# Editing a nanobody against a DUF2190 family protein

The target, a DUF2190 family protein from Bilophila wadsworthia: MAQNFKQCGDILQYTNTGSADVASEELIVFGALAGVALADIPAGGTGSVQISGVFALPKKADDAPTQGQALYWNATDKVVTVSDSVTVSEVKTEFPRIGKAAYAAAGSDTVVEVLLN

The starting nanobody, numbered sequentially along its chain: QVKLEESGGGLVQAGGSLRLSCAASGSIDRIIRVGWFRQAPGKEREFVADIYWRSGETYYADSVKGRFTIYRDNYKNTVYLQMNSLKPEDTAVYYCNALVYAGLRRYWGQGTQVTVSS

Modelled complex:
């Protein structure tokens, strides 16, 4: 094992600097990473966030991603979408990319399996 | 931990109108969307309409497009289904449903009967 090895890199400690609690299983975007909270993380607290693997996350209605398609996070509606942005009243909001579809999902499915990052 | 209370069902003549209400309480900050499903006797429960809790974006089953309108009251945590131009095939028990983010749990109301006579 290399002497500069520190950890497996699947799970990071994350400090919640926001004013709202982070719920278990909630997706968090921080910098260029997306991760899923493994337990509740109170505001100002620290907790474990998993940044690799496949997670079932809520999917935007009618989106039908194909396997390997890039996926984005709509933080307002708390859903994964195939669209990198939305325009409302001529204001464009861009969504961060959080991974790829591990498997295809039908438009009627409520979830998509996301391979994080 | 989301509770849903439905109201507004009843008997109405074909071509008539009815408004269903679904009042949400509990952990409402975690709701993704609220909608309506219906189940006629001997049939499987089917999707009717959906609204995203925060953005208000709406989705409808093809069979109800142009006749039903789903909307949310910003102050009452209540979702409404306005049903116009009702047909006998709309007769069913209507269920309010909330999809909640953590655990991707669905919470269901008790159901309210809608009966459309010819």
């Amino acid at each position: 094992m290399a002497q500069n090895f520190k950890q497996c890199g699947d799970i990071l400690q994350y400090t919640n600097t926001g004013s709202a609690d982070v719920a278990s299983e909630e997706l968090i975007v921080f910098g260029a990473l997306a991760g899923v909270a493994l337990a509740d993380i109170p505001a100002g607290g620290t907790g474990s966030v998993q940044i690799s693997g496949v997670f079932a996350l809520p999917k935007k209605a009618d989106d039908a991603p194909t396997q390997g398609q890039a996926l984005y996070w709509n933080a307002t509606d708390k859903v994964v979408t195939v669209s990198d942005s939305v325009t409302v009243s001529e204001v464009k909001t861009e969504f961060p990319r959080i991974g790829k579809a591990a498997y295809a999902a039908a438009g009627s499915d409520t979830v998509v399996e996301v391979l994080l990052n | 931990q989301v509770k849903l209370e439905e109201s507004g069902g009843g008997l109405v003549q074909a071509g008539g109108s009815l408004r269903l209400s679904c009042a949400a309480s509990g952990s409402i900050d975690r709701i993704i969307r609220v909608g309506w499903f219906r189940q006629a006797p001997g049939k499987e429960r089917e999707f009717v309409a959906d609204i995203y809790w925060r953005s208000g974006e709406t989705y409808y089953a093809d069979s109800v497009k142009g006749r039903f309108t789903i909307y949310r009251d910003n102050y009452k945590n209540t979702v409404y289904l306005q049903m116009n131009s009702l047909k006998p095939e709309d007769t069913a028990v209507y269920y309010c449903n909330a999809l909640v983010y953590a655990g991707l749990r669905r919470y269901w109301g008790q159901g309210t009967q809608v009966t459309v006579s010819s």

Every structure and binding effect here is a computed prediction, not a measurement.

## L to Q at position 99

Q: Would the mutant with L to Q at position 99, in CDR3, bind more or less strongly than the starting baseline?

A: Neither; the prediction is about the same. Leucine has no steady partner, and glutamine only brushes the target's T110 and V111. Small gains elsewhere make no real difference, so the baseline stands.

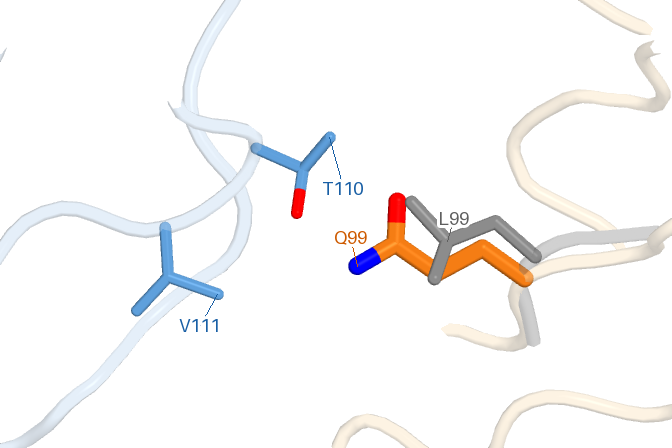
L to Q at position 99 near target T110 and V111, with the old side chain gray, the new orange and target residues blue. The close-ups each come from a single predicted structure, whose polar contacts are dashed; some don't hold up in repeat predictions, and the text doesn't count them.

## I to Y at position 32, Y to R at position 59

Q: With I to Y at position 32 (CDR1) and Y to R at position 59 (CDR2), does the binder hold on more tightly?

A: Seemingly not; its predicted grip loosens sharply. In the baseline, I32 rests against target P58, while Y59 hydrogen-bonds to target K60 and touches A61 and D62. The mutant cannot be placed reliably, and either edit could be responsible.

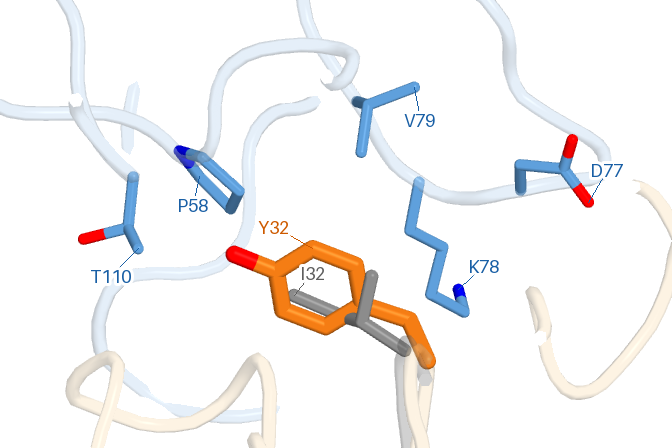
I to Y at position 32, laid onto the earlier pose, near target P58, D77 and K78.

## S to R at position 55

Q: What's the verdict on S to R at position 55, in CDR2?

A: Unfavorable: much weaker predicted binding. Serine hydrogen-bonds to target D77 through both backbone and side chain, whereas the mutant finds no convincing placement. Arginine's charge suits aspartate, but it is probably too long for this close contact.

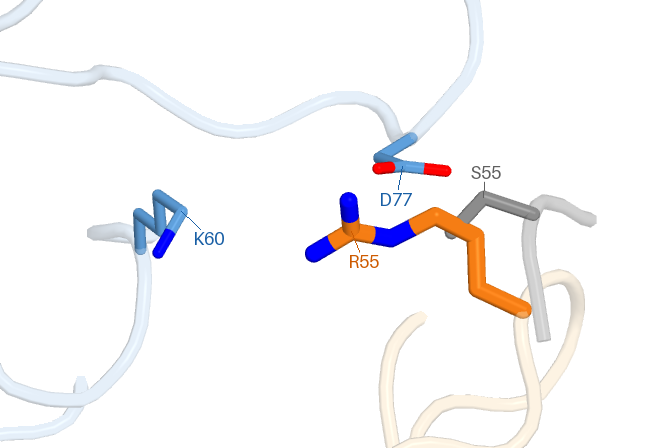
S to R at position 55, with target K60 and D77.

## Y to T at position 52

Q: Is Y to T at position 52, in CDR2, worth making?

A: Probably not; binding is predicted to fall. Tyrosine lies against target D77 and hydrogen-bonds to the backbone of A61. Threonine likely cannot span that distance, and the mutant's placement is uncertain.

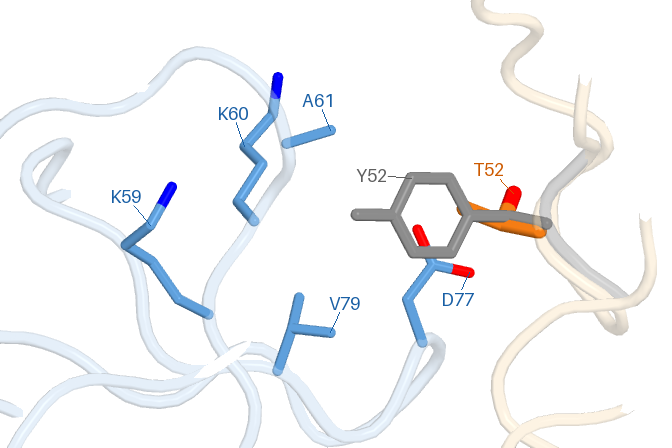
Y to T at position 52, with target A61, D77 and V79.

## A to P at position 102

Q: Is A to P at position 102, in CDR3, harmful or helpful?

A: Very helpful, by prediction. Alanine only grazes target S24 and E25; proline nestles against A23, E25 and E26. Binder G103 loses its backbone hydrogen bond to E25, but binder I32, Y52 and L99 gain contact with target K78, V79 and T110, respectively. Proline's ring may both fill space and stiffen the loop. This mutant becomes the baseline.

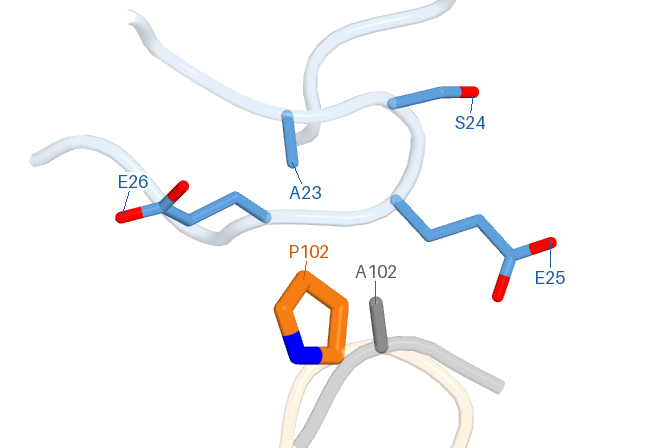
A to P at position 102, with target A23, S24, E25 and E26.

## E to R at position 57

Q: Does E to R at position 57, in CDR2, benefit engagement of the target?

A: No, it is predicted to be detrimental. Glutamate forms a salt bridge with target K60 but sits near the like-charged D77. Arginine pairs with D77 instead, while binder Y59 loses touch with target D62. Placing a long, positive side chain near K60 may cost more than the new pairing earns.

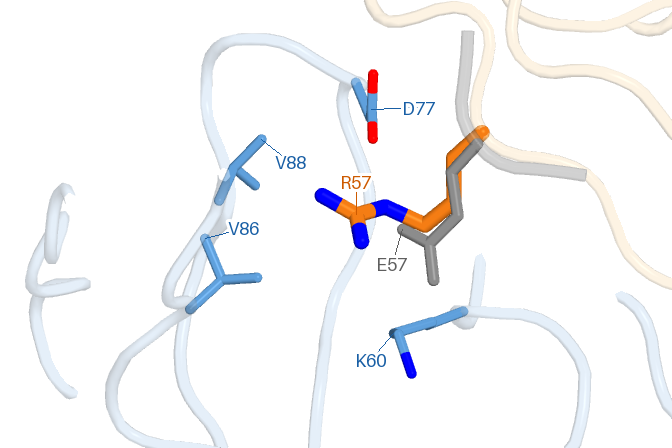
E to R at position 57, with target K60 and D77.

## S to G at position 55, Y to V at position 101

Q: How would a mutant with S to G at position 55 and Y to V at position 101 compare with the baseline?

A: It is predicted to bind far worse, with no dependable pose. Glycine removes the hydroxyl that bonds to target D77. Valine replaces a CDR3 tyrosine that touches target E26, P58, W73 and K78 and hydrogen-bonds to L27's backbone. Either loss could matter.

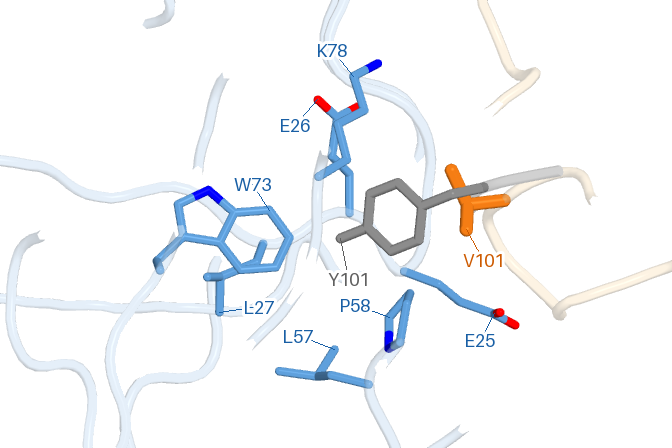
Y to V at position 101, with target E26, L27, P58, W73 and K78.

## R to N at position 54

Q: Does R to N at position 54, in CDR2, tighten the hold?

A: Seemingly not; the predicted grip stays similar. Asparagine keeps arginine's contact with target T76 and adds a hydrogen bond to its backbone, while binder R106 loses one to target T110. The edit is not kept.

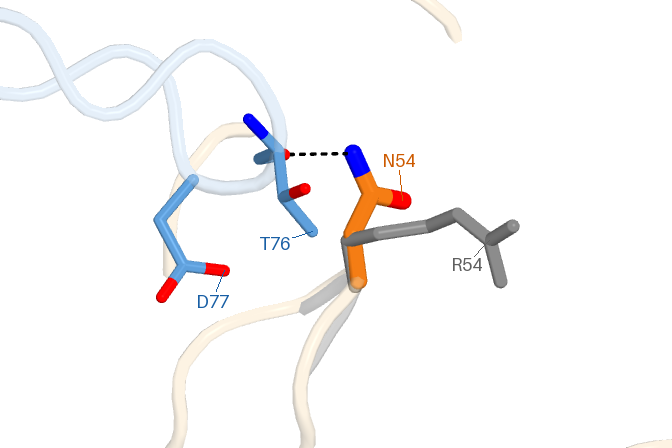
R to N at position 54, with target T76 and D77.

## Y to R at positions 59 and 101

Q: What's the verdict on Y to R at both positions 59 and 101?

A: Unfavorable: predicted binding drops steeply, and no trustworthy pose emerges. The baseline's rings meet target K60 to D62 and the patch around P58 and W73. Positive charges might clash with target K60 and K78, but the edits cannot be judged separately.

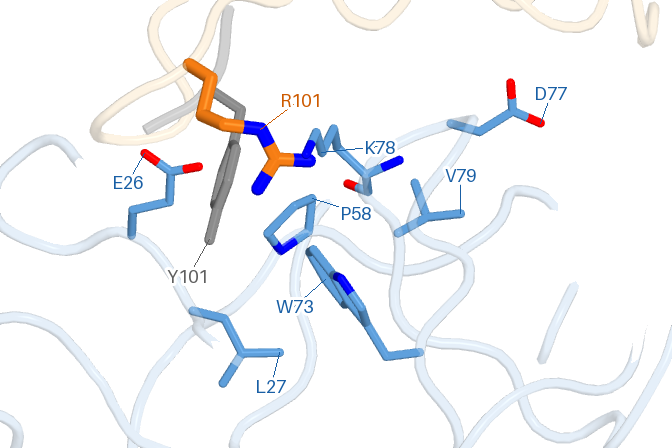
Y to R at position 101, laid onto the earlier pose, near target E26, P58, W73 and K78.

## R to D at position 106

Q: Is R to D at position 106, in CDR3, worth making?

A: Probably, yes; a gain in binding is predicted. Both residues hydrogen-bond to target T110, so the local contact does not explain it. The binder's framework joins in, with F37 meeting target S108 and F47 meeting A61 and D62. Meanwhile, binder Y52 loses its bond to A61, and binder E57 leaves both K60 and D77. The interface seems to resettle, and this becomes the baseline.

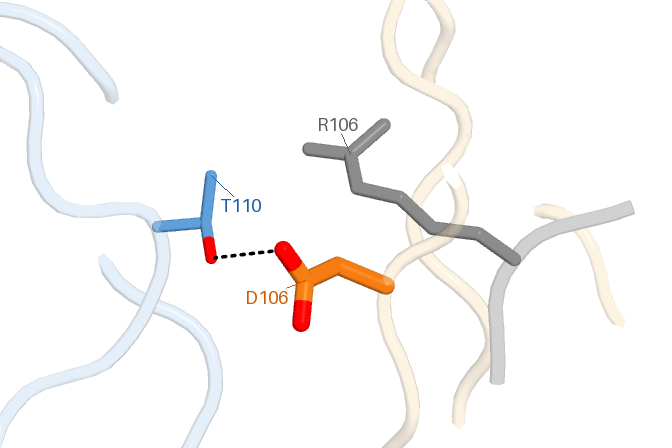
R to D at position 106, with target T110.

## I to W at position 32

Q: Is I to W at position 32 harmful or helpful?

A: Harmful, according to the prediction. Tryptophan keeps isoleucine's contacts with target P58 and K78, reaches T110, and hydrogen-bonds to the backbones of D77 and K78. However, the pose shifts: binder R30 gains a salt bridge to target E26, but framework F37 and F47 lose their contacts. The bulky ring may push the binder out of position.

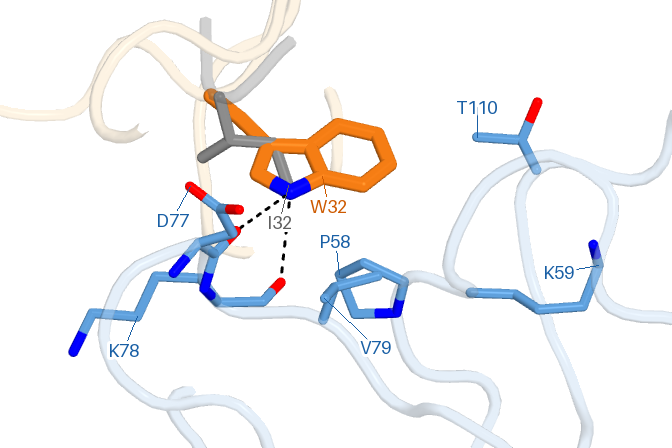
I to W at position 32, with target P58, D77, K78 and T110.

## D to S at position 29, E to S at position 57

Q: Do D to S at position 29 (CDR1) and E to S at position 57 benefit engagement?

A: Yes, the pair is predicted to be beneficial. Position 29 has no steady partner before or after. Position 57 trades contact with target V88 for a faint touch on D77, and binder S55 loses its backbone bond to D77. Shedding negative charge may help near this aspartate, though neither edit is tested alone. Both enter the baseline.

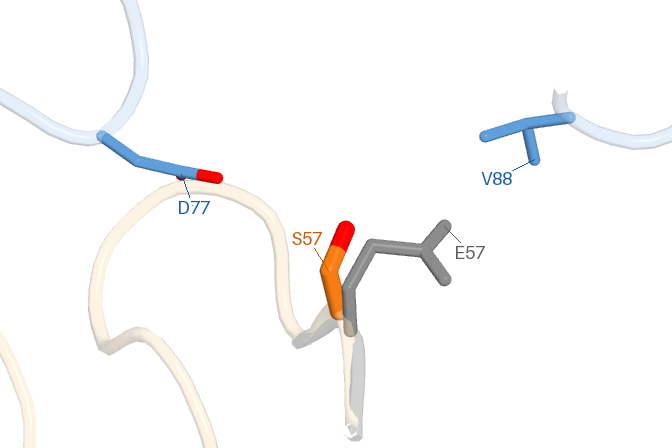
E to S at position 57, with target D77 and V88.

## Y to T at position 52, on the current baseline

Q: Would Y to T at position 52 now give a stronger or a weaker binder?

A: Weaker than the baseline, the prediction says. Threonine still touches target D77 but loses V79. Binder R54 also leaves target T76, and binder Y101 loses a hydrogen bond to the backbone of target E25. Tyrosine's reach again appears useful.

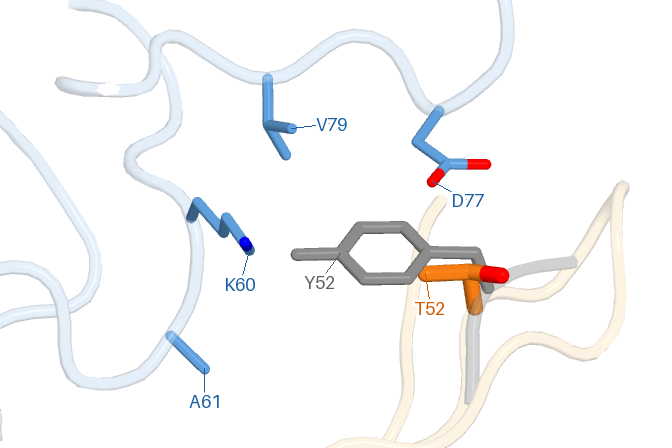
Y to T at position 52, with target D77 and V79.

## R to S at position 54

Q: Does R to S at position 54 tighten the hold?

A: Seemingly not; the modelled grip hardly changes, and the baseline stays. Like asparagine, serine keeps contact with target T76 and hydrogen-bonds to its backbone. Arginine's length and charge appear dispensable here.

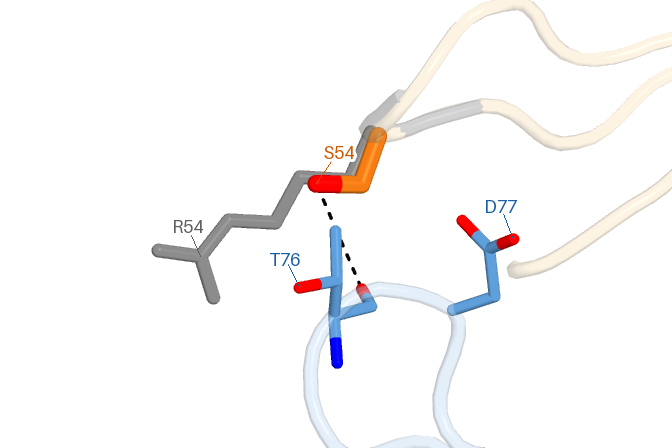
R to S at position 54, with target T76 and D77.

## I to K at position 32, D to L at position 50

Q: What's the verdict on I to K at position 32 with D to L at position 50 (CDR2)?

A: Unfavorable: far weaker predicted binding, without a credible pose. Lysine replaces a hydrophobic contact with target P58 and K78 and might repel the latter. Binder D50 only skims target A61, but its replacement may contribute too.

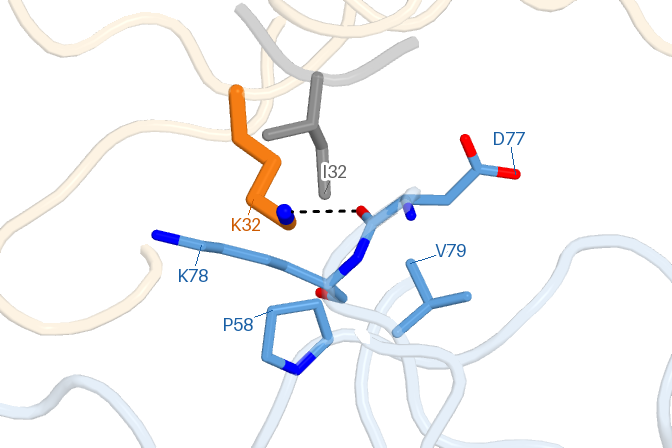
I to K at position 32, with target P58 and K78.

## D to N at position 50, Y to L at position 101

Q: Are D to N at position 50 and Y to L at position 101 worth making?

A: Probably not; a large fall in binding is predicted. Position 50 still just brushes target A61. Leucine merely grazes target E25, giving up tyrosine's bonds to the E25 and L27 backbones and its contacts with E26, L57, P58, W73 and K78. Binder I32 and R54 also disengage. The missing tyrosine is the likelier cause, though it is not isolated.

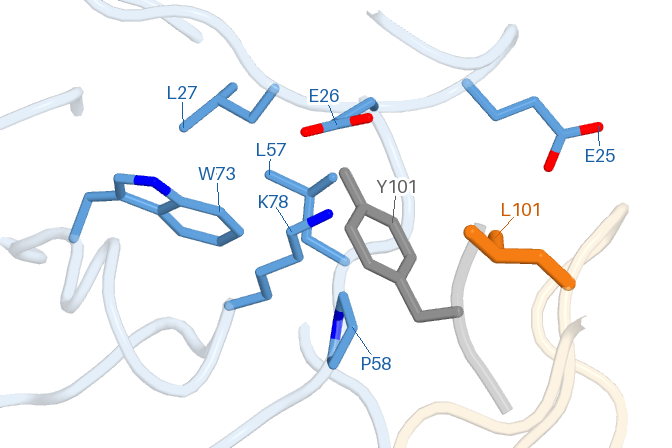
Y to L at position 101, with target E25, L27, P58, W73 and K78.

## What this target wants from a binder

The best design carries D to S at position 29, E to S at position 57, A to P at position 102 and R to D at position 106. It is predicted to bind far better than the start, with a confidently modelled interface.

Its sequence: QVKLEESGGGLVQAGGSLRLSCAASGSISRIIRVGWFRQAPGKEREFVADIYWRSGSTYYADSVKGRFTIYRDNYKNTVYLQMNSLKPEDTAVYYCNALVYPGLRDYWGQGTQVTVSS

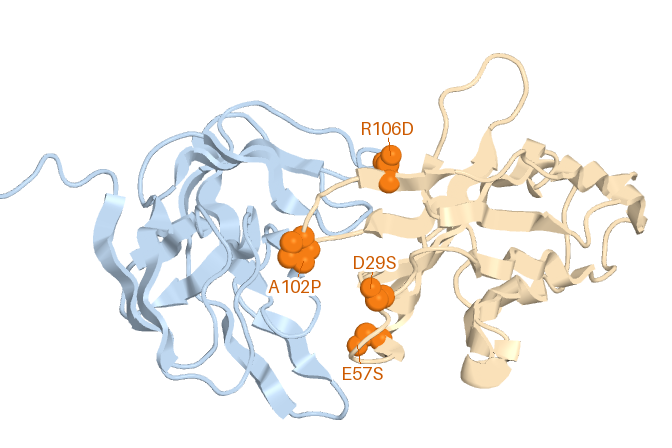
The final complex, with the target pale blue, the binder pale orange and side chains that differ from the start as orange spheres.

In CDR3, the predictions favor proline at position 102, against target A23 and E26, and aspartate over arginine at 106, beside T110. Binder Y101 fills the patch around target P58 and W73; every mutant lacking it fares far worse, though each carries a second edit. Binder L104 adds hydrophobic contact with target A56 to P58 and V111.

Elsewhere, they favor a compact hydrophobic residue at 32, tyrosine at 52, and small polar residues at 55 and 57, near target D77. Binder Y59 rests against target K60, and framework F37 and F47 extend the interface. Positions 54 and 99 tolerate the polar replacements tried.

The predictions argue against tryptophan at 32, threonine at 52, and arginine at 55 or 57, even with an aspartate nearby to pair with.